The target is an ArsR/SmtB family transcription factor from Geminicoccus.

Target sequence: MQTVLVAERAERATRLLRVMANEHRLAILCRIAGAEQSVGELARQTGLSQSAISQHLARLRREDLVRTRRDAQTVWYSLASGEAREMIATLDRLFGGRPQAAAHLAGEDGVVT

Starting nanobody, numbered sequentially along its chain: EVQLVESGGGLVQPGGSLRLSCAASGFDFEYFSMYWVRQAPGKGLEWVATISSDGGNKYYVDSVKGRFTISRDNAKKSLYLQMNSLRAEDTAVYYCARPKSMLGFGYDFSDENYYRGQGTLVTVSS

This is the structural model for those sequences.
Amino acid sequence: MQTVLVAERAERATRLLRVMANEHRLAILCRIAGAEQSVGELARQTGLSQSAISQHLARLRREDLVRTRRDAQTVWYSLASGEAREMIATLDRLFGGRPQAAAHLAGEDGVVT
Amino acid sequence: EVQLVESGGGLVQPGGSLRLSCAASGFDFEYFSMYWVRQAPGKGLEWVATISSDGGNKYYVDSVKGRFTISRDNAKKSLYLQMNSLRAEDTAVYYCARPKSMLGFGYDFSDENYYRGQGTLVTVSS
């Protein structure tokens, strides 16, 4: 019984990490964490096609990371997973706020970290 | 709706000090890194300082290092910039900014990528 419960918790954590470990899906989640977004808004902000955005959102919805609200002809996506929200917040504490000047110069200014 | 309201600007002599404040509302302030940016007369926006969501990491443009201190109070949903040893080149409108994406960060502080307040004017003149 205890071994089954531990394996179940590890499986849930691994599924979350696998879904989030995609550059495009992570970017989408980070935008949605800031405010509700439509497919059109996400496509404009990311440079991806609406078809590609819809495919990523379908994966995220299947994994219960996002939820939808319909307002007339527009479907609005918001973050549905407390675990995903905390992961994004943790990533923001670790990587966010860092000036992109340091990032764009990382290979040129000798920063190995 | 996201709202950012800056205050604390004014006229000060070179070498003087000012403390800017930014009152935030309409979002979960504690989940977002926050930025101070400024716009000198006739110039574009310049990044000044950044503070991580928990306040643990702070970054500054080289021209203000050692003189400016960014801080935040998540309970009061407020952002601060303590400015010491002010110089004429610090004259600008100062804006509080929140990125629209939590992990997305660029040098383009346009409205497409950031929410900004109305700004507060800091004038450093003898």

All structures and binding effects here are computed estimates that await experimental confirmation.

## Variant 1: S33Y

Imagine a binder that differs from the starting design only by S33Y. How would its affinity compare?

Result: Predicted affinity is lower. In CDR1, the binder's S33 only grazes target D92 and G97. Tyrosine may fit poorly here, but the variant has no reliable pose to confirm this. The starting design remains the parent, the best design so far.

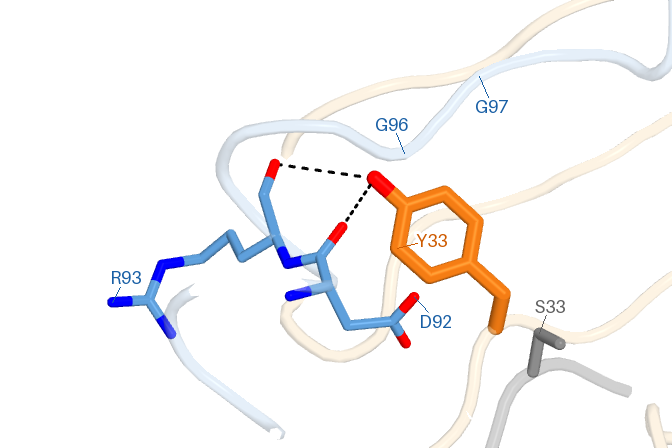
S33Y near target D92, R93, G96 and G97, with the old side chain gray, the new one orange and target residues blue. Only one of the repeated predictions is pictured each time, with dashes for its possible hydrogen bonds; the text goes by what most predictions agree on, which may be fewer bonds.

## Variant 2: S33A

What happens to binding in the S33A variant?

Result: It is predicted to go down, and the parent stays. Alanine removes a hydroxyl near target D92, possibly costing a weak polar interaction, although its placement is uncertain.

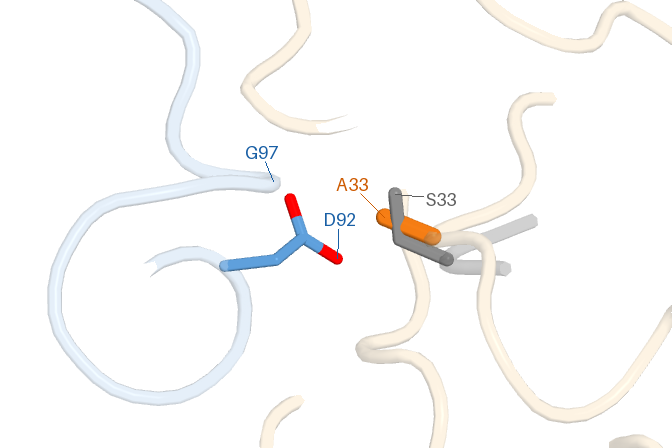
S33A beside target D92 and G97.

## Variant 3: F32Y/Y35F/L103F/Y107E

Would F32Y/Y35F/L103F/Y107E hurt the binder's grip?

Result: Yes, modelled binding weakens, so none is kept. In the parent, F32 rests on target G34, Y35 skims G97, L103 lies against C30, L91 and D92, and Y107 hydrogen-bonds to the Q100 backbone. The variant's pose is unclear, and no single mutation can be blamed.

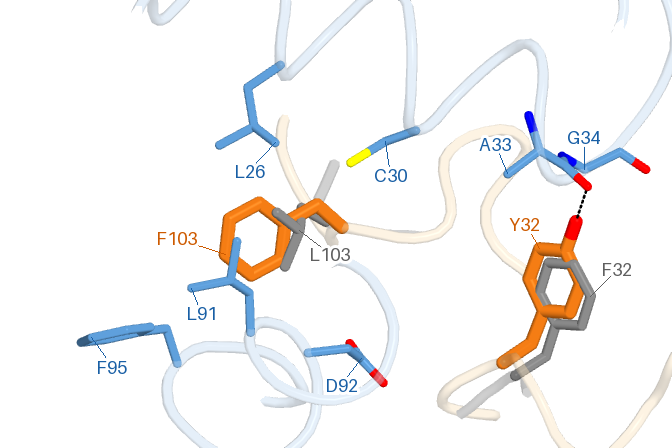
L103F and F32Y near target C30, A33, G34, L91, D92 and F95.

## Variant 4: M102L

What does M102L do to binding?

Result: It is predicted to impair binding and is dropped. M102 in CDR3 covers a nonpolar patch formed by target A33, I88 and A89. Leucine is also hydrophobic, so its branched shape may be the problem, though no dependable pose shows this.

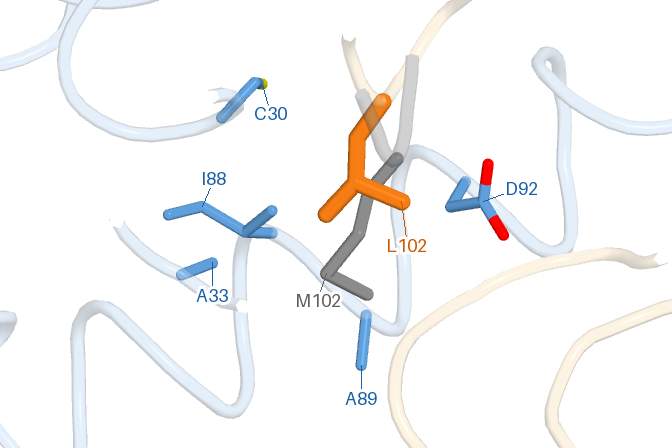
M102L among target C30, A33, I88, A89 and D92.

## Variant 5: Y31N/M102R/L103D/F105I

Suppose the parent acquires Y31N/M102R/L103D/F105I. How would its affinity compare?

Result: Computed affinity is lower, and the parent stands. The binder's Y31 had hydrogen-bonded to target E86, and F105 had leaned on target Q100. Charges at binder positions 102 and 103 plausibly suit their largely nonpolar surroundings poorly, but the pose is uncertain and the effects cannot be separated.

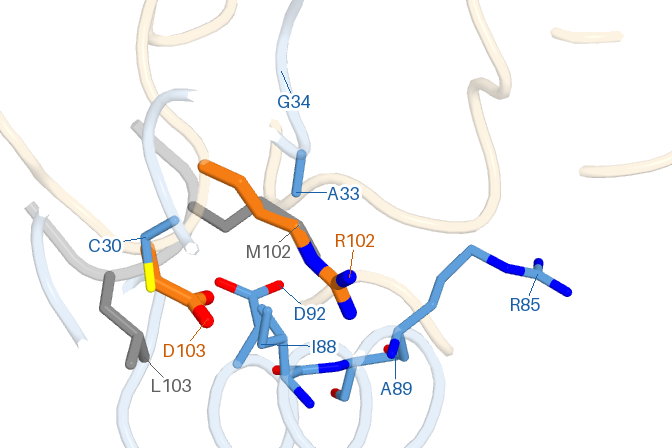
M102R and L103D overlaid on the parent's pose, near target C30, A33, I88, A89 and D92.

## Variant 6: S101N/M102D/F105W/G106N

What happens to binding with S101N/M102D/F105W/G106N?

Result: It is expected to fall, so the set is discarded. In the parent's CDR3, S101 touches target R31, while G106 has no lasting contact. Aspartate in place of the nonpolar M102 is one possible cause, but it is not tested alone and the variant cannot be placed reliably.

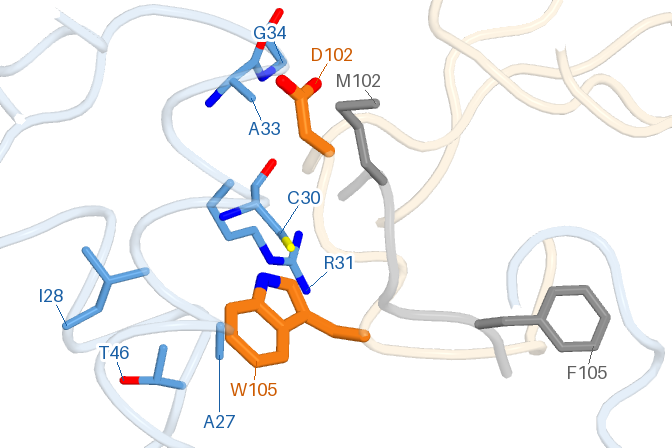
F105W and M102D overlaid on the parent's pose, near target A27, C30, R31, A33 and G34.

## Variant 7: Y59D

Would Y59D loosen the binder's hold?

Result: No, predicted binding holds about steady, and the parent is retained. Y59 in CDR2 lies against target G97 and R98. Aspartate gives up G97 but forms a salt bridge with that arginine, and contacts appear elsewhere, including binder F109 against target P99. The gains may merely offset the lost aromatic packing.

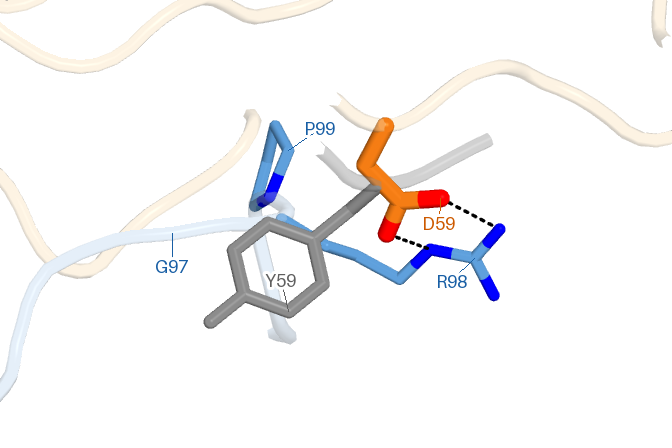
Y59D beside target G97, R98 and P99.

## Variant 8: M102P

How does M102P affect binding?

Result: It enhances predicted binding, and this variant becomes the parent. Proline keeps the contact with target I88 and trades A33 and A89 for C30 and D92. The binder's L103 backbone gains a hydrogen bond to target D92, and the binder's R98 meets target G34. Proline's ring restricts the backbone and may hold CDR3 in a shape that fits these helices.

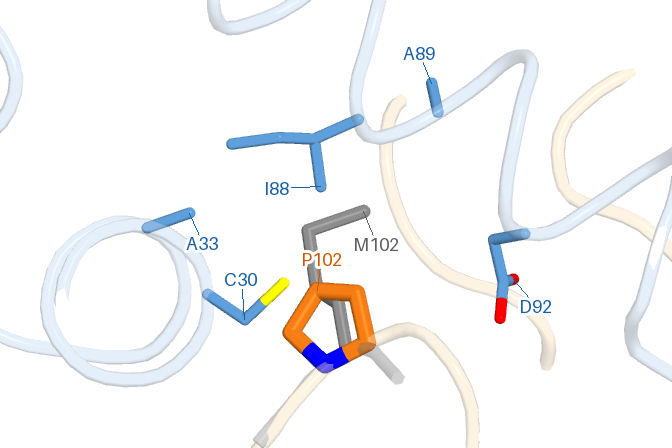
M102P among target C30, A33, I88, A89 and D92.

## Variant 9: F32P

Imagine the parent with only F32P added. How would its affinity compare?

Result: Predicted affinity is far lower, so F32 stays. Its ring lies over target A33 and G34, small residues that allow a flat group to approach closely. Proline removes that ring and may distort CDR1, though the new pose is unresolved.

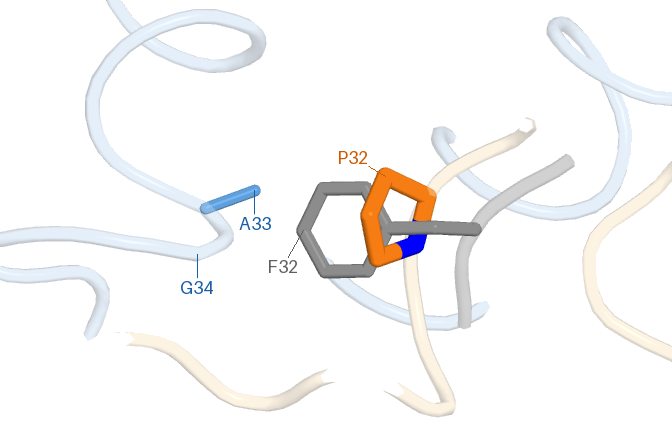
F32P beside target A33 and G34.

## Variant 10: S33R

What happens to binding in the S33R variant?

Result: It is predicted to rise, and S33R is carried forward. In this parent, serine hydrogen-bonds to target D92. Arginine forms a salt bridge with D92 and also extends along target G96 and G97. The pose shifts, and binder Y107 loses its packing against target Q100. Positive charge and flexible reach probably supply what tyrosine and alanine lack.

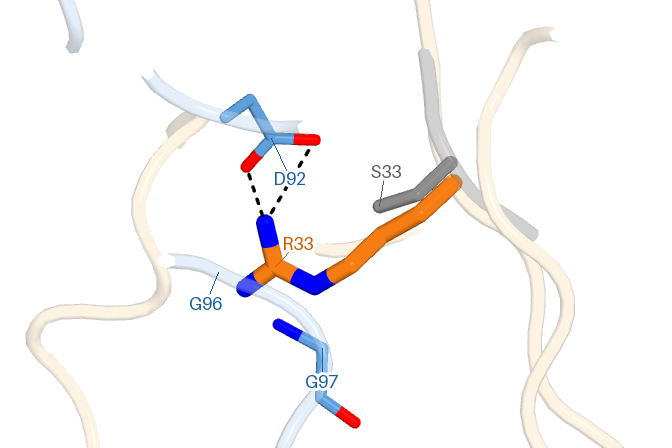
S33R beside target D92, G96 and G97.

## Variant 11: K100N

Would K100N hurt the binder's grip?

Result: Yes, computed binding weakens, and K100 is kept. Both side chains only brush the target around R31 and G34, and binder S101 even gains a contact with target C30. The contacts do not explain the loss.

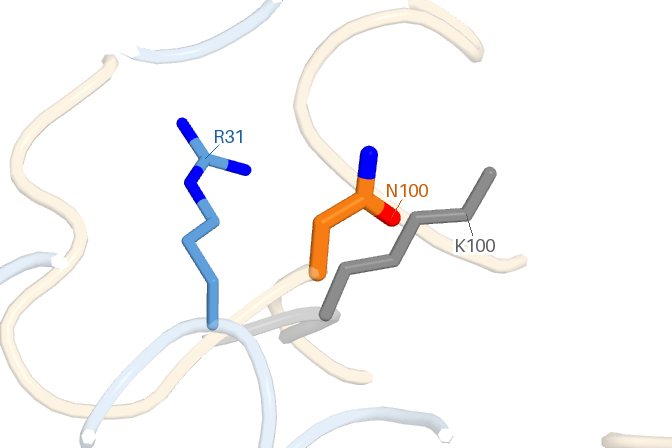
K100N near target R31.

## Variant 12: S53K

What does S53K do to binding?

Result: It greatly impairs predicted binding and is rejected. S53 in CDR2 sits at the edge of target R93. A lysine there might be repelled by the arginine's positive charge, but there is no trustworthy pose to check.

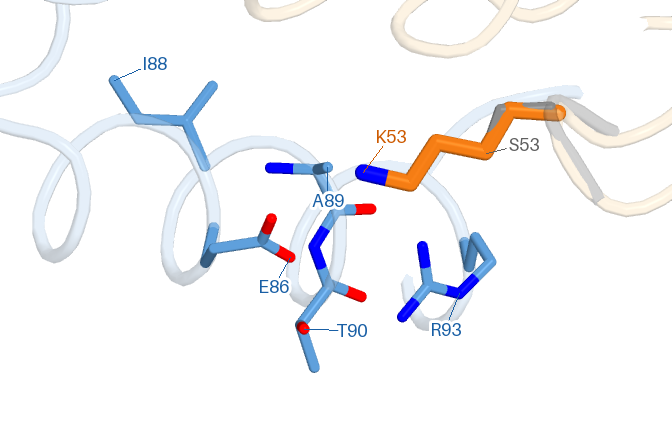
S53K overlaid on the parent's pose, near target E86, A89, T90 and R93.

## Variant 13: F32L

If the parent changes only by F32L, how does its affinity compare?

Result: Modelled affinity is far lower, so the parent is unchanged. Leucine is hydrophobic but lacks the flat face that F32 offers target G34. Its placement is uncertain, yet the loss suggests that hydrophobicity alone is insufficient here.

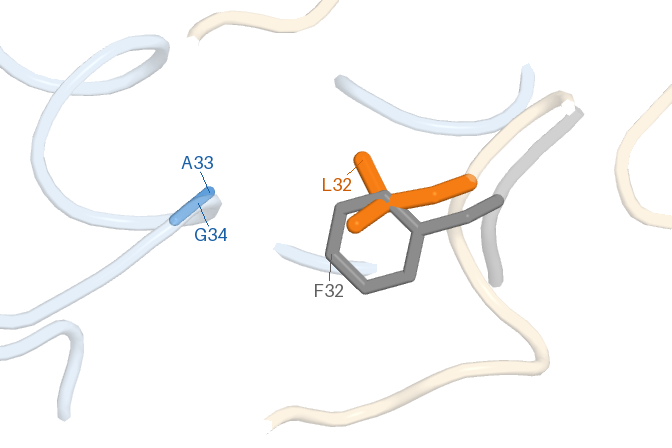
F32L beside target A33 and G34.

## Variant 14: R33A

What happens to binding with R33A?

Result: It is predicted to drop sharply, and R33 stays. Alanine scarcely reaches target D92, losing both the salt bridge and the packing along G96 and G97. This supports the arginine's role as an anchor.

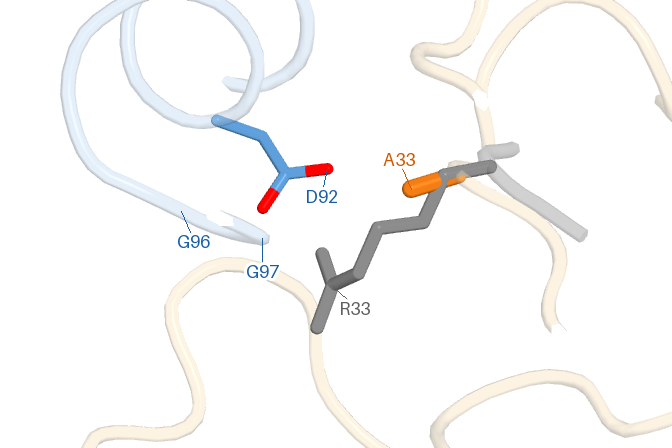
R33A beside target D92, G96 and G97.

## Variant 15: F32R

Would F32R weaken the binder's hold?

Result: Yes, predicted binding is much weaker, and the mutation is dropped. The spot at target G34 where F32 rests offers no negative charge to pair with arginine. No clear pose emerges, but together with proline and leucine, this points to a preference for an aromatic ring.

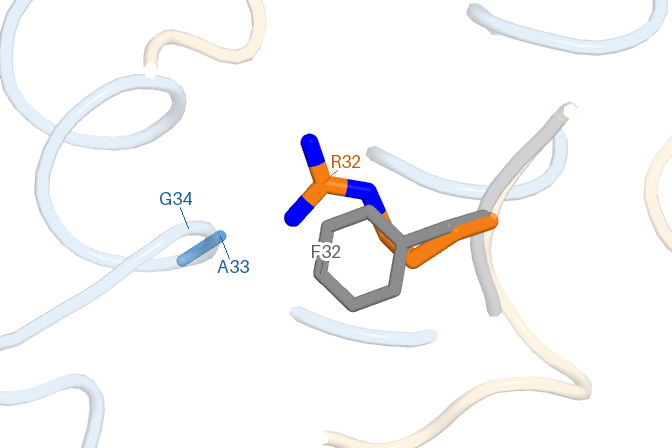
F32R overlaid on the parent's pose, beside target A33 and G34.

## Variant 16: L103F

How does L103F alone affect binding?

Result: It severely impairs computed binding, so L103 remains. Leucine nestles against target C30, L91 and D92, with its backbone hydrogen-bonded to D92. Phenylalanine keeps C30 and L91 and reaches F95, but loses both interactions with D92. The bulkier ring may push the loop away from that aspartate.

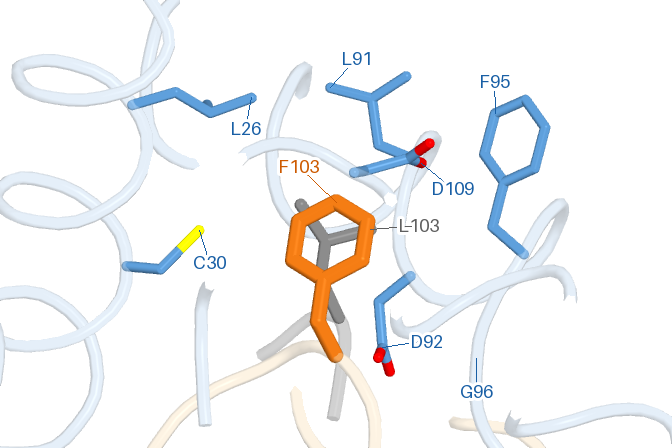
L103F among target L26, C30, L91, D92 and F95.

## Variant 17: P102L

Consider a binder that differs from the parent only by P102L. How would its affinity compare?

Result: Expected affinity is lower, and proline is retained. Leucine still touches target C30, I88 and D92, and adds a hydrogen bond between its backbone and that of C30. The contacts therefore leave the decline unexplained, though lost loop rigidity is a possibility.

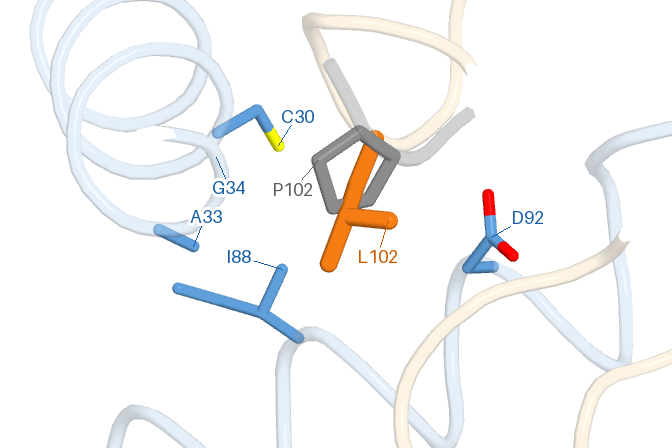
P102L among target C30, A33, G34, I88 and D92.

## Variant 18: S53F/Y59Q/S101A/Y107G

What happens to binding with S53F/Y59Q/S101A/Y107G?

Result: It is predicted to go up, and all four mutations enter the parent. Binder F53 lies against target A89 and R93, where serine hardly reached, and an aromatic ring can rest on arginine without the repulsion lysine would face. Q59 exchanges tyrosine's packing on target G97 for a hydrogen bond to the target's R98 backbone. A101 settles against target R31, which serine only skimmed, and G107 grazes it, replacing a tyrosine that no longer had a stable contact.

The pose also shifts. Binder R33 and Y35 gain hydrogen bonds to the target backbone at D92 and G97 respectively, while some contacts go, including binder Y31's bond to target E86. No one mutation can take the credit.

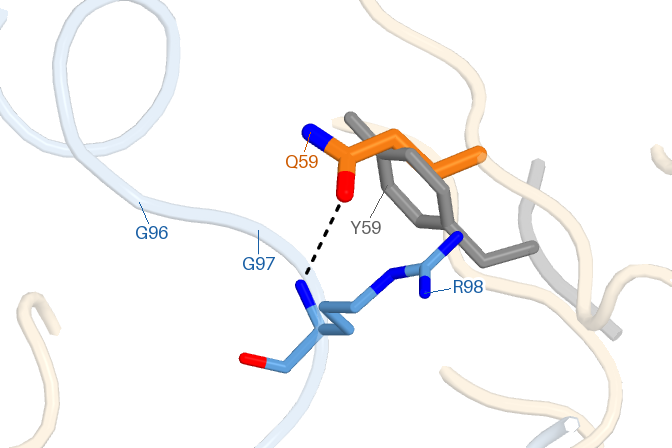
Y59Q beside target G96, G97 and R98.

## Variant 19: P102T

Would P102T hurt the binder's grip?

Result: Yes, modelled binding falls steeply, and the parent stays. Threonine hydrogen-bonds to the backbone of target C30 but gives up proline's packing against C30, I88 and D92. New contacts elsewhere, such as binder L103 with target L26, do not compensate. Losing both rigidity and nonpolar packing may explain why threonine fares worse than leucine.

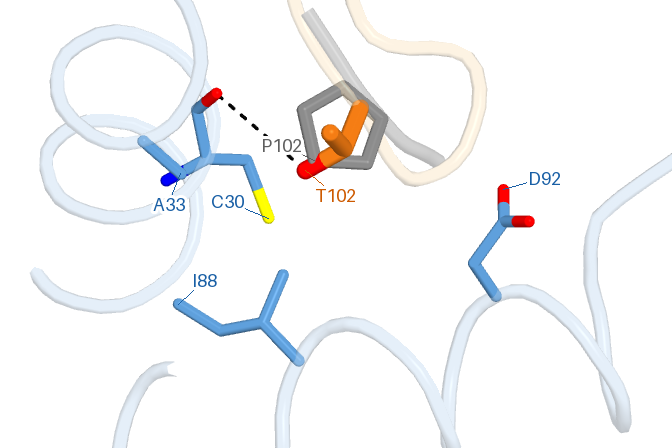
P102T among target C30, A33, I88 and D92.

## What this target wants

The best design is variant 18, which carries S33R/S53F/Y59Q/S101A/M102P/Y107G. It has a confidently modelled interface and is predicted to bind far better than the start.

Final sequence: EVQLVESGGGLVQPGGSLRLSCAASGFDFEYFRMYWVRQAPGKGLEWVATISFDGGNKQYVDSVKGRFTISRDNAKKSLYLQMNSLRAEDTAVYYCARPKAPLGFGGDFSDENYYRGQGTLVTVSS

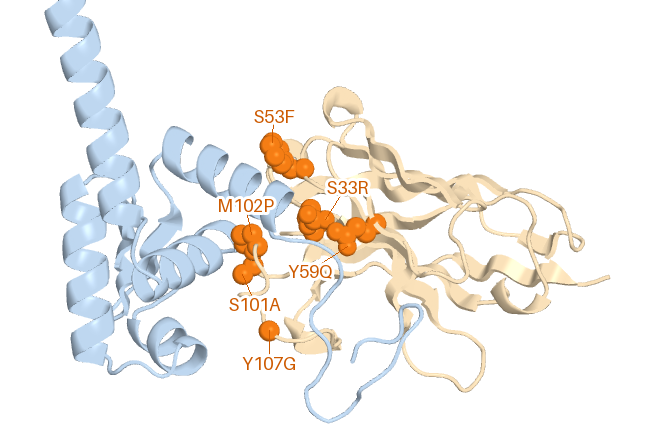
The final complex, with the target pale blue, the binder pale orange and side chains that differ from the start as orange spheres.

The predictions favor a binder organized around target D92 and the helical surface at C30, I88 and L91. Binder position 33 does best with an arginine that pairs with D92, position 102 with a compact, rigid proline, and position 103 with a leucine that packs while its backbone bonds to D92. Position 32 favors phenylalanine over target A33 and G34, and lysine is preferred to asparagine at 100 for unclear reasons. The binder's F53, Q59, A101 and G107 are supported only as a group.

The predictions argue against removing the ring at 32, shortening 33, placing lysine at 53 beside target R93, putting a polar residue at 102 or enlarging 103 to phenylalanine. An added hydrogen bond or salt bridge does not reliably improve predicted binding when it comes at the cost of close packing.